# Minibinder mutations against ribosome-binding factor A

A loop methionine stands out in the binding site on ribosome-binding factor A from Fibrobacterota, a surface that also includes helices and strands.

Target sequence: MSRRTDRLDEQFREEISKLLQKGLKDPRVSSLTSITRVEITDDLSYAKIMVSVMGSDKEKRDTLIGLKNSAGFIRTVLGKALKIRKIPEMNFVLDENLEHAMHIESILADLKQKGEL

Starting minibinder, 91 residues: GPEAEAEARRDYRDEYLFVLTLQDQARQLLKKVKDPKQRKILKKSLKLLNKIKRLLDGARTIPEFYKIYGKYGPAFLRRIQKIFYAIAMSQ

Co-folded model of the target and the binder:
């Protein structure tokens, strides 16, 4: 079983994650933003970039706006890093898992009640 | 069979991506968190995640993968993520 494939999806995730670790200039992008999965269409026209933001609903919304406004810069970095001619149009969406979201809110309420926040 | 192999490949990819995401989150939190107790939790978690990634990288067969998955599967990784989220919200 291969540990890792040399797929464009994985290369996109890795490169965008490196950019986030260095920090984007747009202040709307939370420093607690992670790329969880990338899905690229077979014709390379579109890339769905799923993100996780450890923050409030406002921070999540602001992060998506900041990422959209940074898309041109991100595409330029990807083109250089991966040496590919066609860079898909990127759509940033929250990687929402209903079970995770509901469970995390319960944990936060418990921690606040116990004074551990 | 072919269906079992396809499911194993999906499970492996999902697990691997989850570990990578958690490693990223731990590193991001370590840049921000100052509380020594929370930092210790993050460092221990990252050390464990690095071990899990090495185990996944070394798995060559479906049985080898599911041995790792049985111990460090999605439920285990979700518990780590809950801790990270709680630390993040406490900042």
């Amino acid at each position: 079983m291969s540990r890792r494939t040399d797929r464009l999806d994985e290369q996109f995730r890795e490169e965008i994650s490196k950019l986030l670790q260095k920090g984007l200039k747009d202040p709307r992008v939370s420093s607690l933003t992670s790329i969880t999965r990338v899905e690229i269409t077979d014709d390379l026209s579109y890339a769905k970039i799923m993100v996780s933001v450890m923050g409030s609903d406002k921070e999540k919304r602001d992060t998506l706006i900041g990422l959209k406004n940074s898309a041109g810069f991100i595409r330029t970095v990807l083109g250089k890093a991966l040496k590919i001619r066609k860079i898909p149009e990127m759509n940033f969406v929250l990687d929402e898992n209903l079970e995770h979201a509901m469970h995390i809110e319960s944990i936060l309420a418990d921690l606040k009640q116990k004074g551990e926040l | 069979g072919p269906e079992a192999e396809a499911e194993a490949r999906r499970d492996y990819r999902d697990e691997y991506l989850f570990v990578l995401t958690l490693q990223d989150q731990a590193r991001q939190l370590l840049k921000k968190v100052k509380d020594p107790k929370q930092r210790k939790i993050l460092k221990k978690s990252l050390k464990l995640l690095n071990k899990i990634k090495r185990l996944l990288d070394g798995a060559r067969t479906i049985p080898e993968f599911y041995k790792i998955y049985g111990k460090y599967g999605p439920a285990f990784l979700r518990r780590i993520q809950k801790i990270f989220y709680a630390i993040a919200m406490s900042q």

That methionine is the target's M54, and the starting binder meets it with helices 1 and 4. Nothing here is measured: every structure and outcome is computed. Each variant is built on the incumbent, the best design so far, and its mutations carry forward only if it improves on that design.

## 1. Q28Y, K32F, D57Y

On binder helix 1, Q28 and K32 rest against target L32, and Q28 hydrogen bonds to target S34 and the T33 backbone. D57, on helix 2, has no stable contact.

Predicted affinity for this variant goes down sharply. No reliable bound arrangement emerges, so there are no new contacts to interpret. The aromatic rings may crowd target L32, but no single mutation can be blamed.

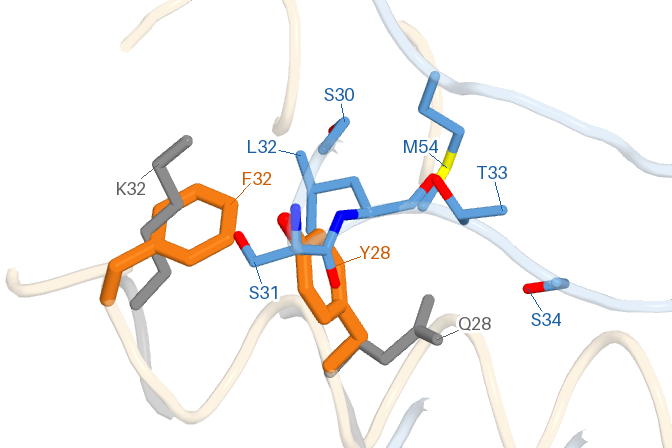
Q28Y and K32F, overlaid on the earlier design's pose near target L32, T33 and S34, with old side chains gray, new ones orange and target residues blue. These views use one predicted model apiece and draw its polar contacts as dashes; the text goes by what most predictions agree on, which may be fewer bonds.

## 2. M89Q

M89, on binder helix 4, lies against G55 in the target loop.

The variant is predicted to perform worse than the incumbent. Glutamine finds no lasting partner, which suggests that a nonpolar side chain settles more readily against this loop than an amide does.

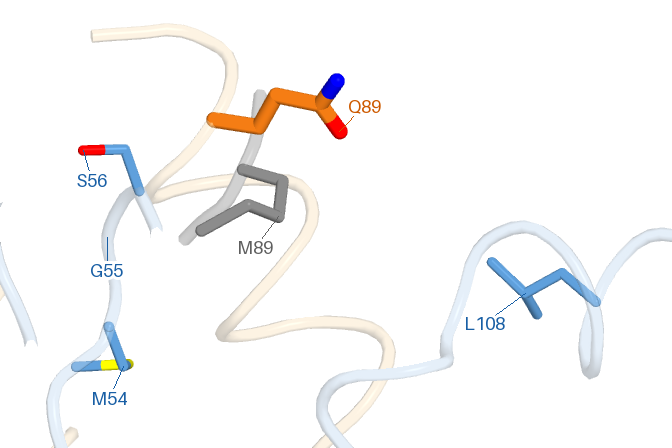
M89Q beside target M54, G55 and S56.

## 3. Y16R, F18Q, Q81Y

On binder helix 1, Y16 grazes target R3. Neither F18 on that helix nor Q81 on helix 4 makes a stable contact.

The expected effect on affinity is beneficial, and this variant becomes the incumbent. R16 forms a salt bridge with target E10, Q18 brushes target L98, and Y81 nestles among target M54, L98, E99 and M102. Binder Q25 replaces Q28 in hydrogen bonding to target S34, while binder K32 and Y85 ease off target L32 and M54, respectively. The new charge pair and the ring covering a largely nonpolar patch are both plausible causes, but their contributions cannot be separated.

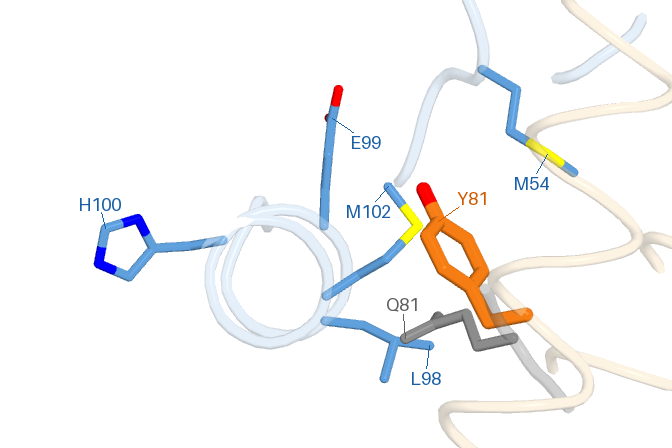
Q81Y with target M54, L98, E99 and M102.

## 4. D24S

D24, on binder helix 1, forms a salt bridge with R13 on a target helix.

The variant is modelled to bind less tightly than the incumbent. Serine only skims target S34, whose hydrogen bond returns from binder Q25 to Q28, and binder Y12 and F65 leave target M1. The likely cause is that a short, neutral hydroxyl cannot replace a carboxylate as the arginine's partner.

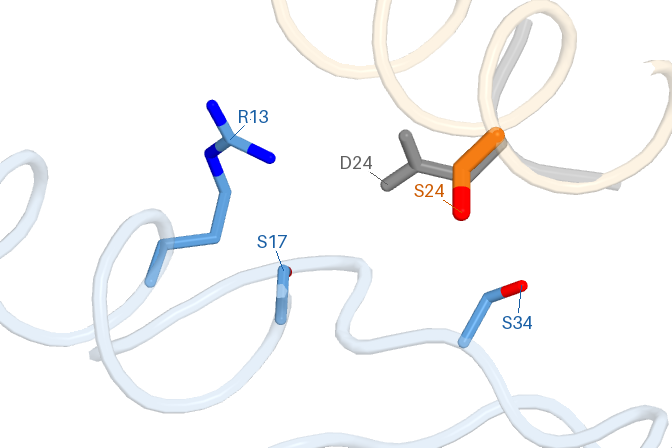
D24S with target R13, S17 and S34.

## 5. L17T, Q25S, I62L

On binder helix 1, L17 leans on target R37, while Q25 hydrogen bonds to target S34 and S52 and touches M54. I62, on helix 3, meets target M1.

The predicted interaction suffers badly, and the variant has no dependable placement on the target. Serine may be too short to span the strand residues that glutamine reaches, and threonine offers less nonpolar surface than leucine, but neither effect is isolated.

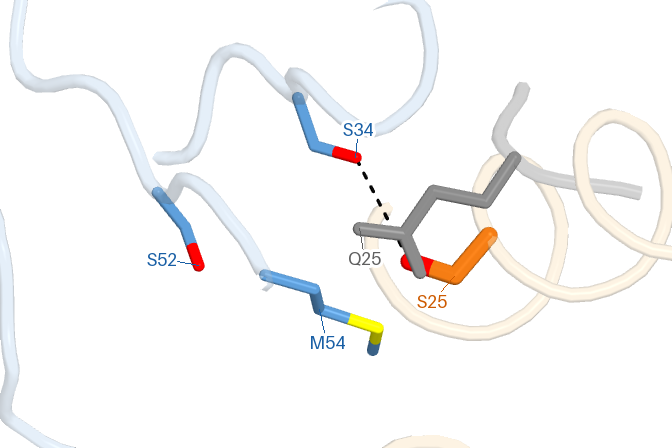
Q25S with target S34, S52 and M54.

## 6. L17G

This mutation removes the binder side chain that lies against R37 on a target strand.

With L17G, the binder's predicted hold loosens greatly. Glycine hardly reaches target T36, and the binder shifts. Its Q18 and L22 now meet target L98, its T21 trades packing for a hydrogen bond with target T36, and its Q25 releases target S34. Leucine probably helps seat helix 1, and glycine may also destabilize the helix itself.

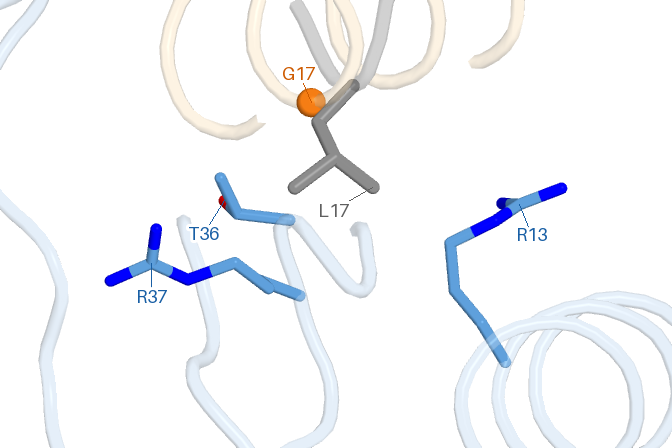
L17G with target R13, T36 and R37.

## 7. R13K, Q28E, T61I

Binder R13, on helix 1, sits near the like charge of target R37. Binder Q28 touches target L32 and hydrogen bonds to the T33 backbone, and T61, in a binder loop, grazes target M1.

Predicted affinity goes down steeply. K13 keeps the positive charge near target R37, E28 gives up the glutamine's contacts to lie against target Q21, and I61 has no stable partner. Glutamate may be the liability, since its side chain cannot donate a hydrogen bond and brings charge near a leucine, though it is not tested alone.

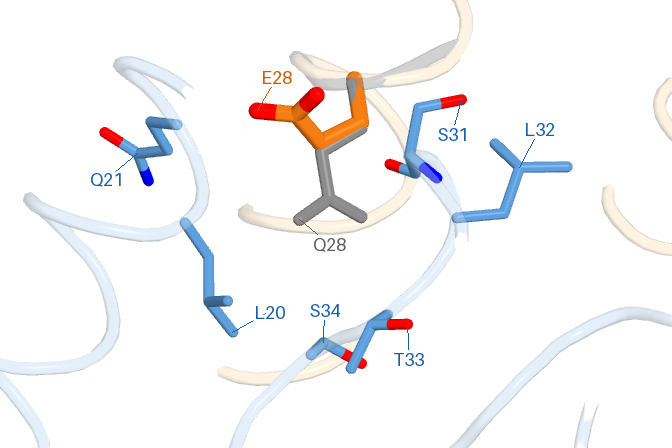
Q28E with target Q21, L32 and T33.

## 8. R9K

R9, early in binder helix 1, makes only glancing contact with target S2 and R4.

The variant is computed to perform on par with the incumbent and is not kept. Lysine settles against target M1 as binder F65 leaves it, and binder K32 regains target L32. Exchanging one positive residue for another at this edge seems to matter little.

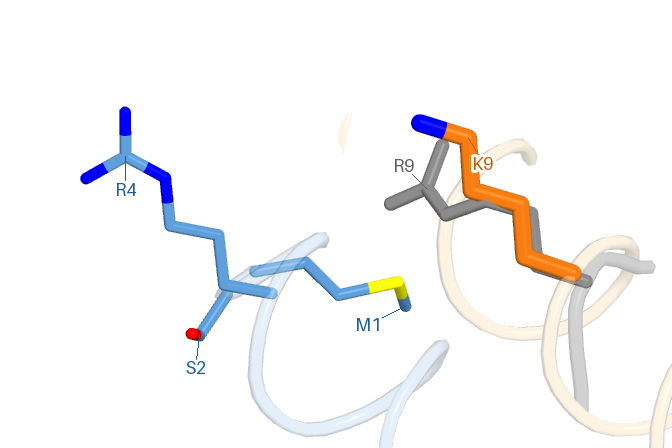
R9K with target M1, S2 and R4.

## 9. L17D, R78Q, M89K

Binder L17 rests on target R37. On helix 4, R78 lies along target L98 and A101 and forms a salt bridge with E105, while M89 now only brushes target M54 and G55.

The expected effect on affinity is strongly detrimental. D17 forms salt bridges with target R13 and R37, but binder D24 loses its own bridge to that R13. Q78 retains only target A101, and K89 has no steady contact. The new charge pairs apparently fail to repay the packing and pairing lost across the interface.

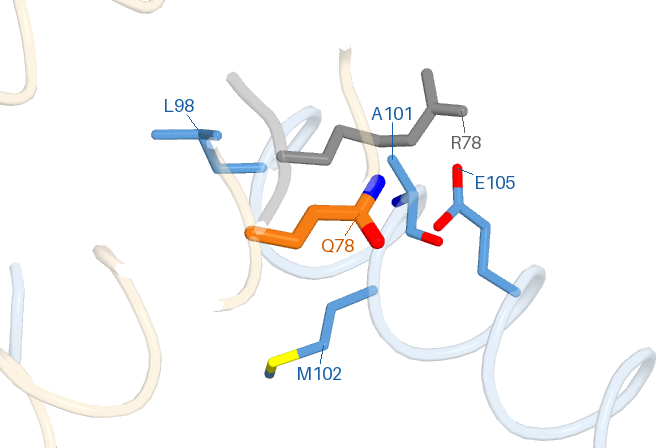
R78Q with target L98, A101 and E105.

## 10. Y81D, F84Y, M89F

All these positions are on binder helix 4. Y81 covers target M54, L98, E99 and M102, while F84 and M89 lightly touch the target's M54 loop.

The variant is predicted to bind far less tightly than the incumbent, and no trustworthy complex results. Y81D is a reasonable suspect, since it removes the ring and puts a negative charge near target E99, but the other mutations may contribute.

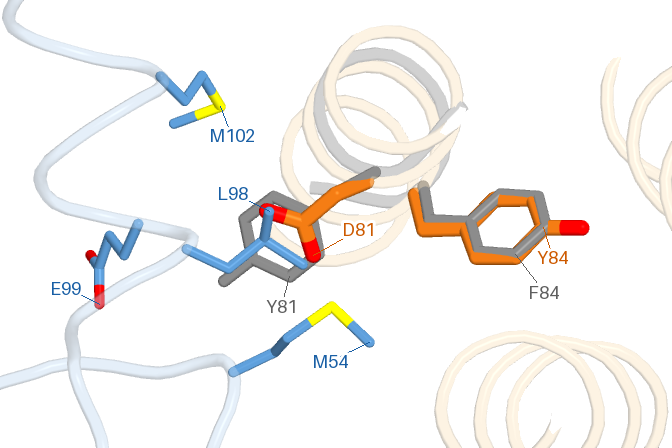
Y81D and F84Y, overlaid on the earlier design's pose near target M54, L98, E99 and M102.

## 11. L17Y, A59G, F84I

Binder L17 contacts target R37, A59 sits in a binder loop without a stable partner, and F84 grazes target M54.

The modelled interaction suffers severely. Y17 still meets target R37, I84 presses on target M54, and G59 remains unengaged. The binder shifts, however, and its D24 exchanges the salt bridge with target R13 for a hydrogen bond to S34. The bulkier tyrosine may displace helix 1, although the other mutations could also alter the fit.

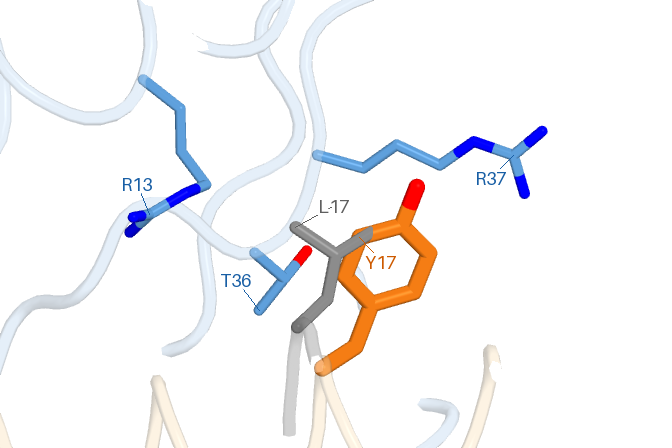
L17Y with target R13, T36 and R37.

## 12. G58E

G58, on binder helix 2, has no lasting contact with the target.

With G58E, the predicted hold is essentially unchanged, and the incumbent stays. Glutamate finds no partner either, which probably explains the tolerance. Binder Y12 and F65 lose target M1, suggesting that this terminal packing contributes little.

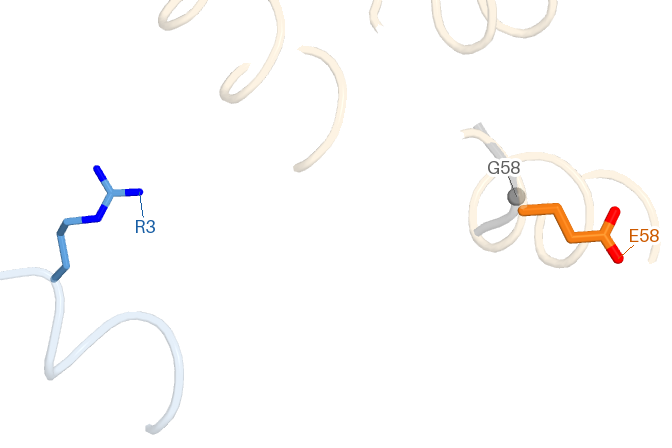
G58E with target R3.

## 13. R9Q, D14N, L17Y

On binder helix 1, R9 skims target S2 and R4, D14 forms a salt bridge with target R37, and L17 lies against that same arginine.

Predicted affinity goes down. Q9 has no stable contact, N14 holds target R37 by a hydrogen bond only, and Y17 rests on target R13 and R37. Losing the charge pair is a plausible cost. Tyrosine may also fit poorly, but the milder loss here suggests that it does not explain variant 11 by itself.

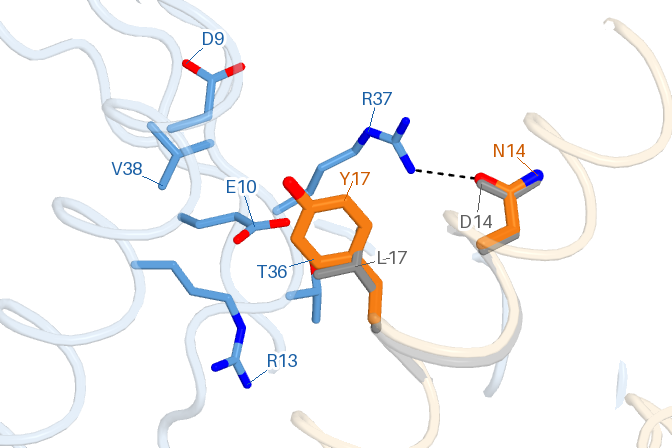
L17Y and D14N with target R13, T36 and R37.

## 14. R9K, K32D, A88V

Binder R9 brushes target S2 and R4, and binder K32 brushes target S31 and L32. A88, on helix 4, sits against target M54.

The variant is expected to perform far worse than the incumbent. K9 has no steady partner, D32 grazes target S31, and V88 meets target L32 and M54. Binder Q28 takes the hydrogen bond to target S34 from Q25. Since R9K alone is neutral, suspicion falls on the charge reversal at position 32 or on the branched valine, which may crowd the target loop.

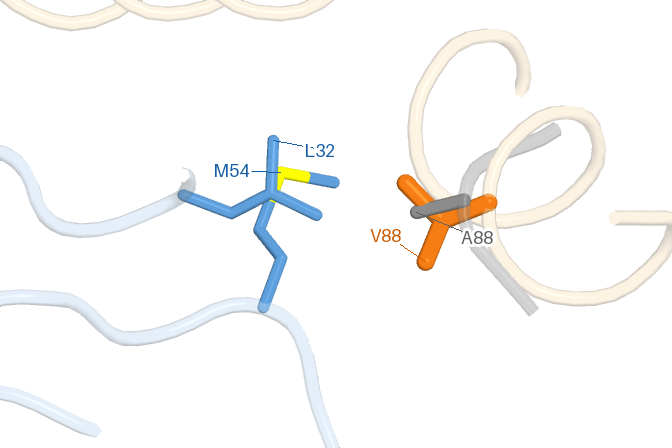
A88V with target L32 and M54.

## 15. Q28L

Binder Q28 lies against target L32 and hydrogen bonds to the backbone of target T33.

The predicted effect on affinity is beneficial, and the variant becomes the incumbent. Leucine gives up the hydrogen bond but fits against target Q21 and L32. Binder D24 gains a backbone hydrogen bond with target Q21, and binder K32 returns to target L32. A medium-sized nonpolar side chain, which also favors a helix, seems to suit this spot. That reading fits the losses with charged glutamate and bulky tyrosine, though both come with other mutations.

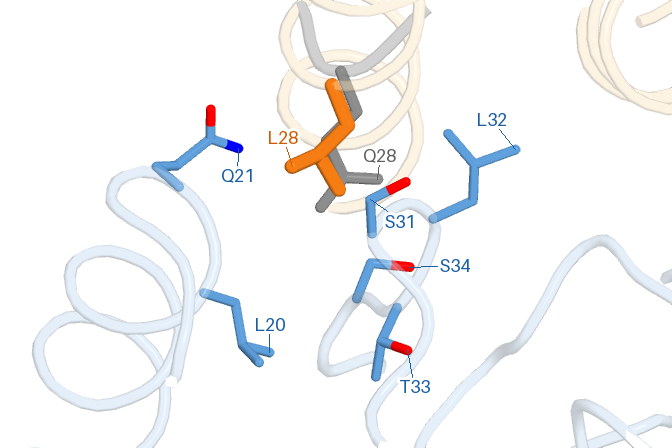
Q28L with target Q21, L32 and T33.

## 16. L17S

In the new incumbent, binder L17 still rests on target R37.

The variant is computed to bind less tightly than the incumbent. Serine just reaches target R13 and T36, and a new hydrogen bond from binder T21 to target R13 does not compensate. As with glycine, the likely cost is lost nonpolar packing against target R37.

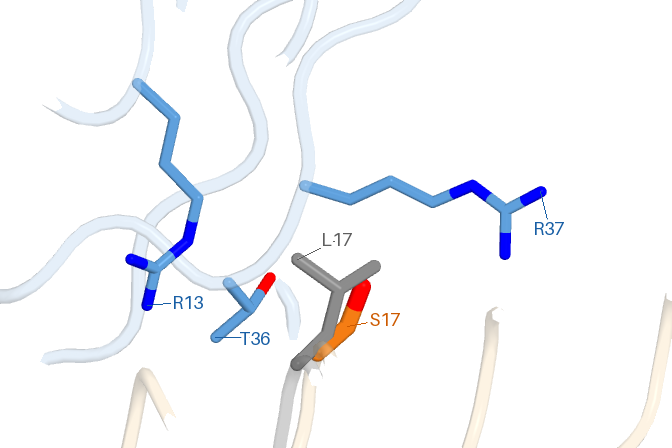
L17S with target R13, T36 and R37.

## The final design

The best design overall is variant 15, which carries Y16R, F18Q, Q28L and Q81Y. It is predicted to bind far better than the starting design, and its interface is modelled with confidence.

Final sequence: GPEAEAEARRDYRDERLQVLTLQDQARLLLKKVKDPKQRKILKKSLKLLNKIKRLLDGARTIPEFYKIYGKYGPAFLRRIYKIFYAIAMSQ

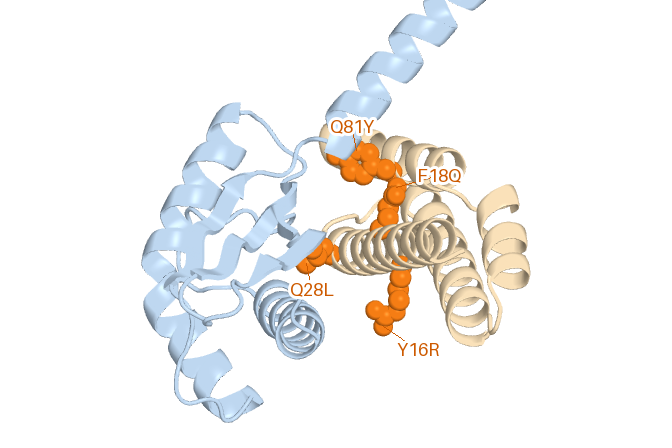
The final complex, with the target pale blue, the binder pale orange and side chains that differ from the start as orange spheres.

## What the target wants

Along binder helix 1, the predictions favor complementary charges: D24 for target R13 and, on evidence from combined mutations, D14 for target R37 and R16 for target E10. They favor leucine at position 17 against target R37, and at position 28 against target Q21 and L32. Position 25 appears to suit a polar side chain long enough to reach target S34 and S52.

On helix 4, the predictions favor nonpolar cover for target M54, supplied by aromatic Y81, small A88 and flexible M89. Binder Y81 also reaches the target helix bearing L98 and M102, where binder R78 pairs with target E105. Of these positions, only 89 is tested alone.

The predictions disfavor shrinking binder L17, swapping D24 for serine or putting a polar amide at position 89. Less directly, they argue against acidic residues at binder positions 17, 28, 32 and 81, and against tyrosine at 17 or 28. Lysine at position 9 and glutamate at 58 are tolerated but offer no expected gain.